# Side-chain edits to a minibinder against Immunity protein 53

The starting design was a 71-residue minibinder for which modelling found no convincing position on its target, Immunity protein 53 from Bacteroidota (possibly a single domain of that protein). All structures and effects on binding described here were computed, and none was measured.

Target sequence: MNNIFEWLVNWFNSNCDGDWEHENGIKIYTVSNPGWFISIGLRDTPLEDKIIESELIEKSDDDWYFYGIKSAKFEASGDTNKLIFLLTKFKELVEAAATERL

Starting binder sequence: SDFDFEGLLEFLQTLLKRFPGFPIVIELERDGTFTVYPADGASAEERDEIVEIAREFGLPIVLRPLAERRS

The two are predicted to dock like this:
Amino acid sequence: MNNIFEWLVNWFNSNCDGDWEHENGIKIYTVSNPGWFISIGLRDTPLEDKIIESELIEKSDDDWYFYGIKSAKFEASGDTNKLIFLLTKFKELVEAAATERL
Amino acid sequence: SDFDFEGLLEFLQTLLKRFPGFPIVIELERDGTFTVYPADGASAEERDEIVEIAREFGLPIVLRPLAERRS
């Protein structure tokens, strides 16, 4: 299971209980910059109270991203080549939170 | 499988190139499928094009109006 989308599906399903997914969906948007915006709900997960201040990292007009956590949401954006990168950042945060709770 | 990763990425990048004028929302479903929501102004031809592109990449998507997102 090395596919980030397969990991994401499994993580999402591990949190579903018939109600959670109505408040805590995974949304991927196309944006006109061009690029991606990602929003993932974190309520009732180990990341719910995490705060990560977002900061735009811009190396060029076509090499930029930001991500952060606040108000129980992971929010991220980046250029057209950043989708996998940003989802991988989310996975790293989830895995770090799981280790921290041990 | 490879189609879950590479096919989906190529599909999404193709949508960015073909439909730069409106946002497209993609939601993950409990059964592991992806529902695609074109913006409210998408034409029938544009919706048909999205389905055809998904077929080219071998992706089983569900296309739904954005107004039907969340029951």
């Amino acid at each position: 299971m090395n596919n980030i989308f397969e990991w994401l599906v499994n993580w999402f399903n591990s949190n579903c209980d018939g109600d959670w997914e109505h408040e805590n969906g995974i949304k991927i948007y196309t944006v006109s910059n061009p690029g991606w915006f990602i929003s993932i709900g974190l309520r009732d997960t180990p990341l719910e109270d995490k705060i990560i201040e977002s900061e735009l990292i811009e190396k060029s007009d076509d090499d930029w991203y930001f991500y952060g956590i606040k108000s129980a949401k992971f929010e991220a954006s980046g250029d057209t080549n950043k989708l996998i990168f940003l989802l991988t950042k989310f996975k790293e945060l989830v895995e770090a939170a799981a280790t921290e709770r041990l | 499988s490879d189609f879950d990763f590479e096919g989906l990425l190529e599909f999404l990048q193709t949508l960015l190139k073909r439909f730069p004028g409106f946002p497209i929302v993609i939601e993950l479903e409990r059964d592991g499928t992806f529902t695609v929501y074109p913006a409210d102004g998408a034409s029938a031809e544009e919706r048909d094009e999205i389905v055809e592109i998904a077929r080219e990449f071998g992706l089983p998507i569900v296309l739904r109006p954005l107004a039907e997102r969340r029951s």

In each round, a script edited the incumbent, the best design so far, and the variant replaced it only if predicted to be better. Edits always refer to the binder.

## Round 1: L12I + R30K

Binder L12, in the first helix, and R30, in a loop, had no assignable contacts in the unplaced starting design. These conservative edits were expected to reduce affinity. The variant also lacked a reliable pose, so no contacts could explain the difference.

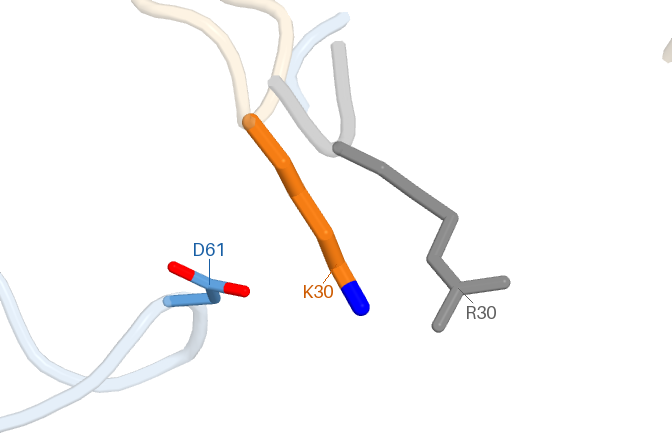
R30K near target D61, with the old binder laid onto the new pose; the old side chain is gray, the new one orange and target residues blue. The close-ups each come from a single predicted structure, whose polar contacts are dashed; the text follows the consensus of the predictions, so the two can differ.

## Round 2: F5M + L16E

Binder F5 and L16, both in the first helix, likewise had no known partners. Replacing them lowered the expected affinity. Placement remained uncertain, leaving it unclear whether the lost ring or the added charge mattered.

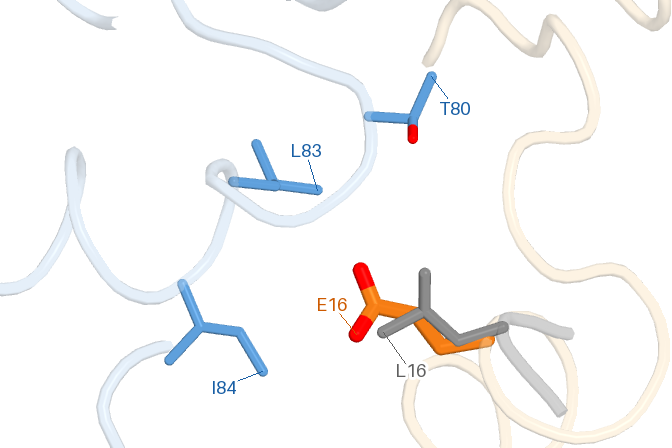
L16E near target T80, L83 and I84, with the old binder laid onto the new pose.

## Round 3: L9E

Binder L9, another first-helix residue without defined contacts, became glutamate. This edit was expected to enhance affinity and was carried forward. The binder now took a definite pose, with E9 against target F5 and I84. These hydrophobic partners do not explain a preference for glutamate, although its methylene groups may have rested on them while its charge faced solvent.

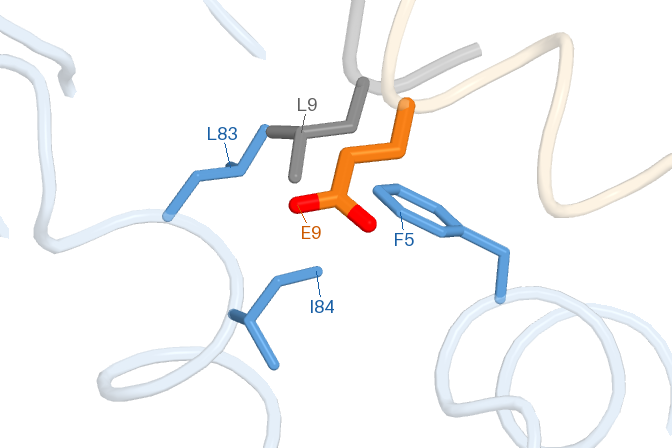
L9E with target F5, L83 and I84.

## Round 4: F5I

Binder F5 lay against target N3, F5, E6 and V9, at the start of a target helix. With isoleucine there, affinity was expected to fall. The pose became unreliable, suggesting that a smaller, branched side chain could not cover this patch as the flat ring had.

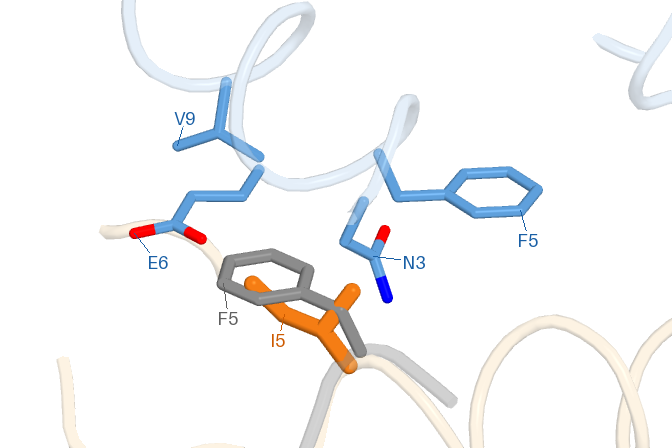
F5I with target N3, F5, E6 and V9.

## Round 5: I26R

Binder I26, in the first strand, formed a backbone hydrogen bond with target I28, pairing strands of the two proteins. Arginine was expected to reduce affinity greatly. No dependable pose remained. Arginine can make the same backbone bond, so the likely problem was a long, charged side chain in hydrophobic surroundings.

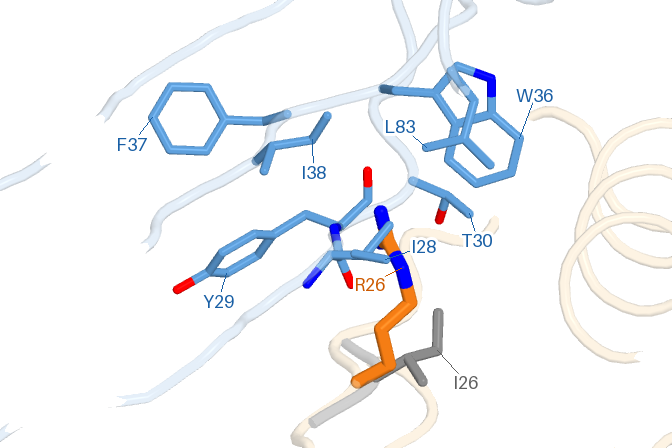
I26R near target I28, W36 and L83, with the variant laid onto the earlier pose.

## Round 6: Q13E + R30K

Binder Q13, in the first helix, hydrogen-bonded to the backbone of target T80, while binder R30 touched target C16 and formed a salt bridge with E21. Expected affinity dropped sharply, and the binder lost its clear placement. Glutamate lacks glutamine's hydrogen-bond donor, and lysine offers fewer bonding geometries than arginine; either could have contributed.

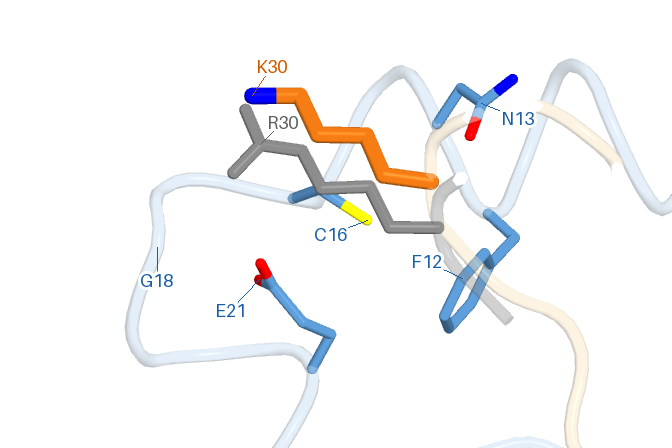
R30K with target F12, C16 and E21.

## Round 7: F5H + P20H

Binder F5 covered the target patch from N3 to V9, and the binder's loop residue P20 only grazed target S32. Two histidines were expected to reduce affinity substantially. The variant could not be placed reliably. Together with round 4, this suggested a need for a large nonpolar ring at position 5, although losing proline's rigidity may also have mattered.

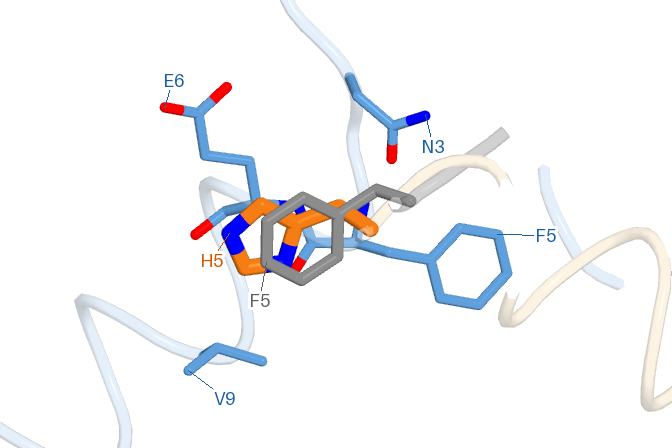
F5H with target N3, F5, E6 and V9.

## Round 8: L12W + I24S

Binder L12 nestled among target F5, W36 and L83, and binder I24, in the first strand, hydrogen-bonded through its backbone to target T30. A large reduction in affinity was expected. The pose dissolved, perhaps because tryptophan overfilled the hydrophobic site or because serine supported the strand less well.

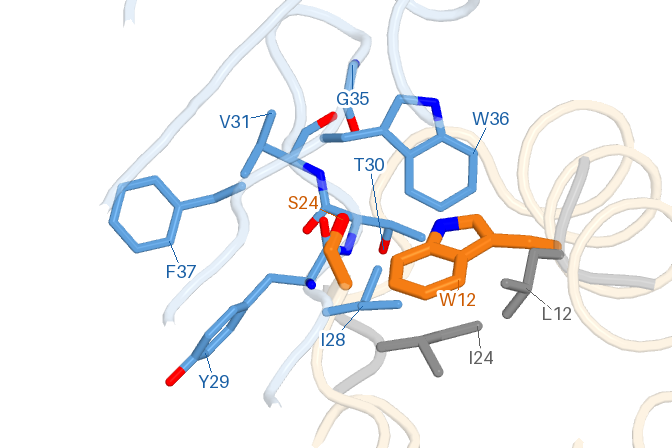
L12W + I24S near target I28, T30 and W36, with the variant laid onto the earlier pose.

## Round 9: E9Q + R30K

Binder E9 rested on target F5 and I84, and binder R30 engaged target C16 and E21. Though chemically modest, the pair was expected to reduce affinity greatly. Again no trustworthy pose emerged. Every variant containing R30K had fared worse, but that edit was never tested alone.

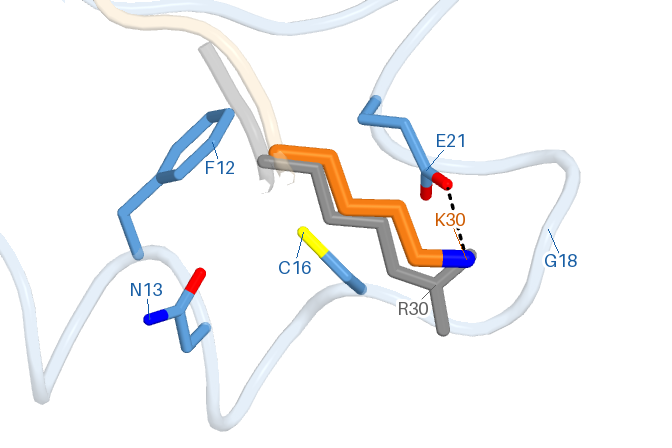
R30K with target F12, C16 and E21.

## Round 10: P23M + E29Q

Binder P23, just before the first strand, brushed target T30, and binder E29, at the strand's other end, made slight contact with target F12. These edits were expected to enhance affinity greatly, and both entered the incumbent.

M23 now leaned on target Y29, while Q29 stayed at the margin of F12 and binder E9 lost contact with target F5. Methionine plausibly gave the tyrosine ring a flexible nonpolar partner. Removing a negative charge may also have helped against this acidic target, and the two effects were not separated.

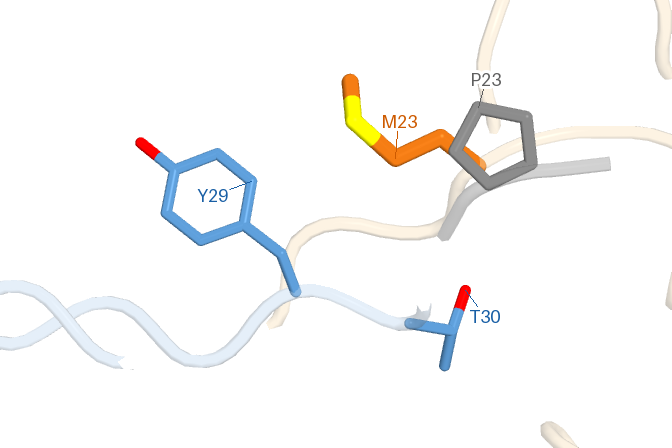
P23M with target Y29 and T30.

## Round 11: Q13D + L28R

Binder Q13 touched target W36 and bonded to the T80 backbone. Binder L28, in the first strand, contacted target V9, F12 and I26, and shared a backbone hydrogen bond with the last. Affinity was expected to fall steeply. With no secure pose left, plausible causes were arginine's charge in a hydrophobic pocket and aspartate's inability to donate the bond to T80.

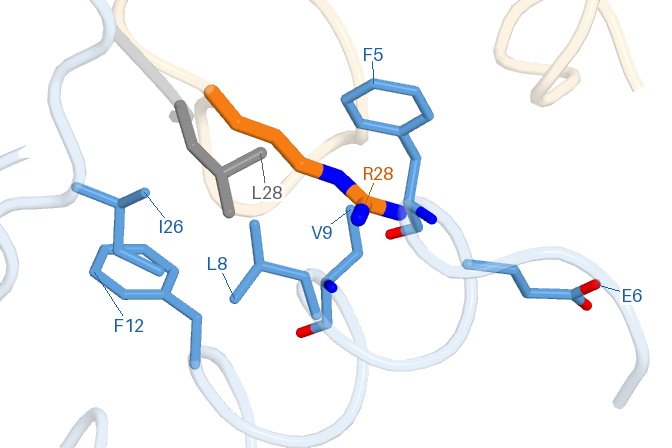
L28R near target V9, F12 and I26, with the variant laid onto the earlier pose.

## Round 12: I24L + V25F

Binder I24 paired with target T30, and binder V25 lay against target Y29. The two edits were expected to reduce affinity markedly. The binder's position became uncertain. Both removed β-branched residues, which favor strands, and phenylalanine may also have crowded Y29.

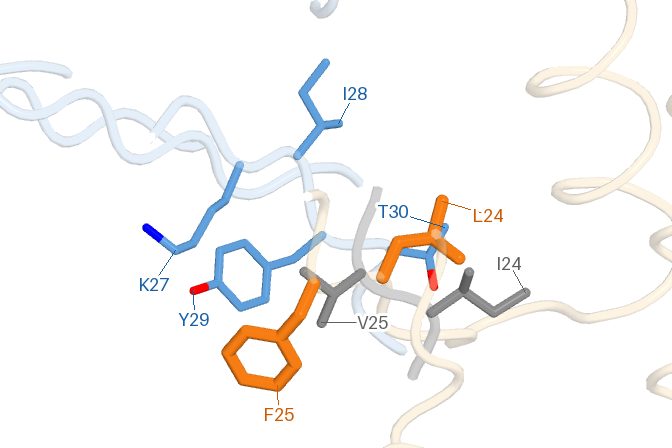
I24L + V25F near target K27, I28, Y29 and T30, with the variant laid onto the earlier pose.

## Round 13: L16Y + F34V

Binder L16 fitted among target T30, G35, W36 and T80, whereas binder F34, in the second strand, scarcely reached target F5. Expected affinity was much lower after the edits, and no firm pose survived. Tyrosine may have been too long for leucine's niche, or valine too small to support the binder's own core.

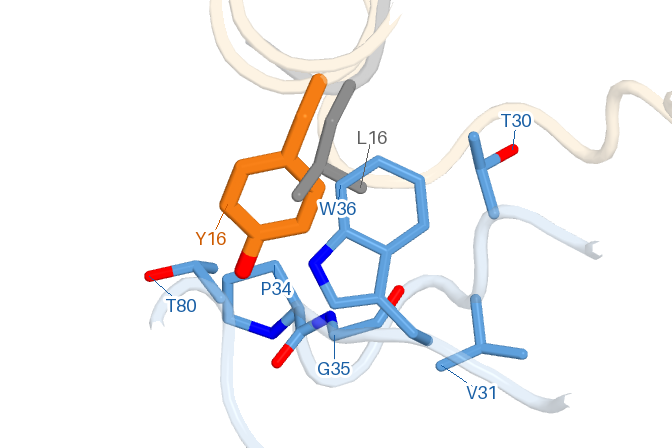
L16Y near target T30, G35, W36 and T80, with the variant laid onto the earlier pose.

## Round 14: F22A + R30I

The binder's loop residue F22 skimmed target T30, and binder R30 retained its C16 contact and salt bridge to target E21. A large loss of affinity was expected. The variant had no settled placement. Isoleucine cannot form a salt bridge, but removing the F22 ring might equally have loosened the binder's fold.

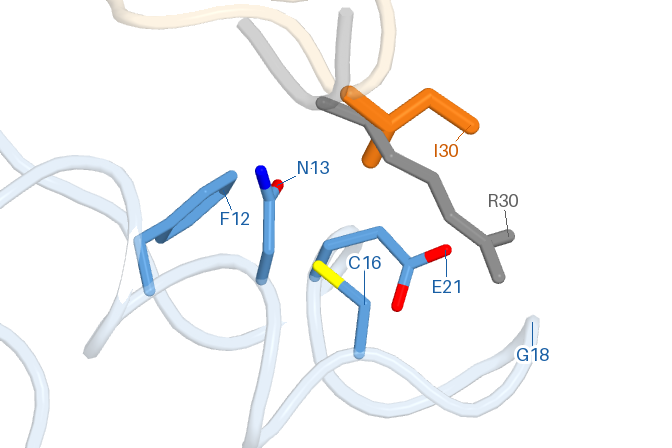
R30I with target F12, C16 and E21.

## Round 15: L28F + R69F

Binder L28 sat against target V9, F12 and I26, while R69, in the binder's tail, touched the similarly charged target K27. The pair was expected to enhance affinity and was retained.

F28 kept leucine's contacts and backbone bond and additionally reached target L8 and I28, apparently filling the pocket more completely. F69 lay against target K27 and Y29, presumably relieving charge repulsion. Neither edit was tested alone. Elsewhere, binder E9 regained target F5, L12 reached target I28 and R30 reached target D17. Binder Q13 lost its links to target W36 and T80, and binder L16 left target G35.

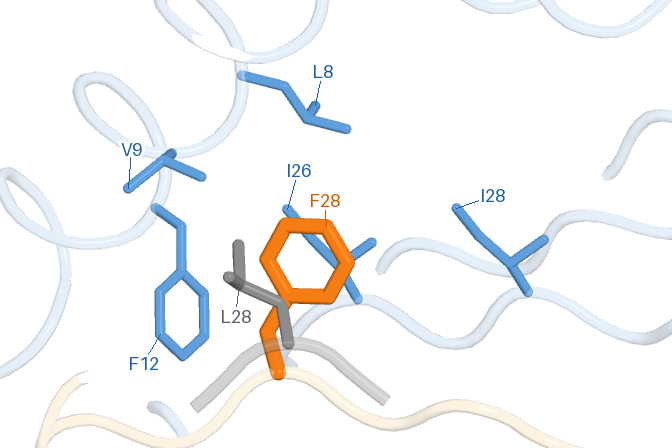
L28F with target L8, V9, F12, I26 and I28.

## Round 16: F28V + S71I

Binder F28 spanned target L8, V9, F12, I26 and I28, and the binder's terminal S71 lightly touched target Y29. These edits were expected to reduce affinity greatly.

V28 kept target F12, I26 and the backbone bond but no longer reached L8, V9 or I28, and I71 found no steady partner. Binder L12, E27 and R30 lost target I28, K27 and D17, respectively. Restored links from binder F5 to target N3, Q13 to T80 and R30 to E21 (the salt bridge) did not compensate. An underfilled pocket was the likeliest explanation, although S71I may have contributed.

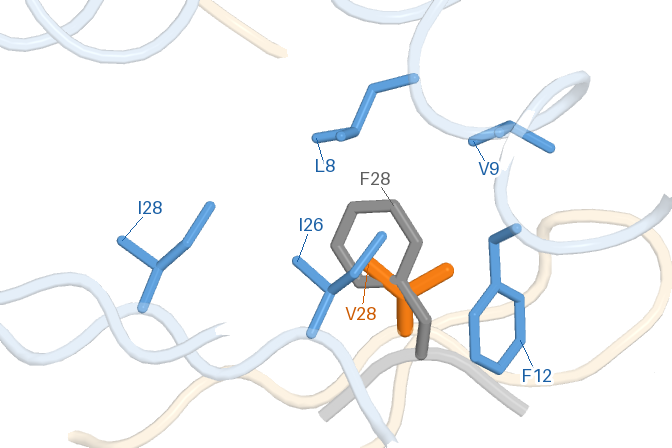
F28V with target L8, V9, F12, I26 and I28.

## The final design

The best design came from round 15 and carried L9E + P23M + L28F + E29Q + R69F. It had a confidently predicted interface and was expected to bind far better than the start.

Final binder sequence: SDFDFEGLEEFLQTLLKRFPGFMIVIEFQRDGTFTVYPADGASAEERDEIVEIAREFGLPIVLRPLAEFRS

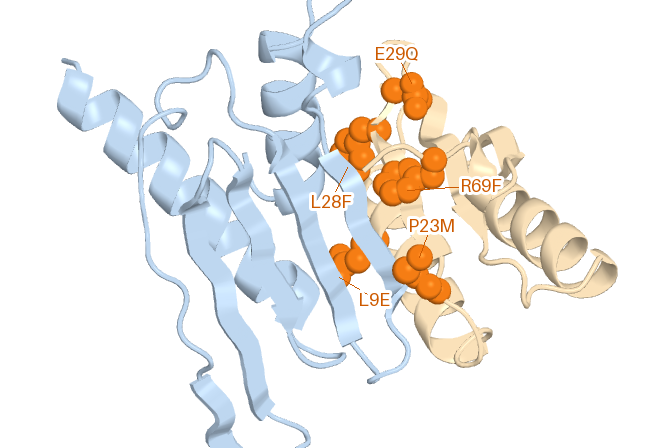
The whole final complex, with the target pale blue, the binder pale orange and side chains that differ from the start as orange spheres.

## What the target wants from a binder

The predictions favored a strand and a helix working together. Binder I24, I26 and F28 paired through their backbones with target T30, I28 and I26. Position 28 suited a large hydrophobic ring, filling the pocket around target L8, V9 and F12. Binder M23, V25 and F69 supplied nonpolar surface to target Y29, while binder E27 and F69 adjoined target K27.

Along the binder's helix, the models favored phenylalanine at 5 against target F5, E6 and V9, glutamate at 9 beside target F5 and I84, and leucines at 12 and 16 around target W36. Arginine at binder position 30 remained the preferred neighbor of target C16, D17 and E21.

The predictions argued against arginine at binder positions 26 and 28, smaller side chains at 5 and 28, bulky rings at 12, 16 and 25, acids at 13, and loss of β-branching at 24 and 25. Only L9E, F5I and I26R were tested singly, so the other preferences remain tentative inferences from paired edits.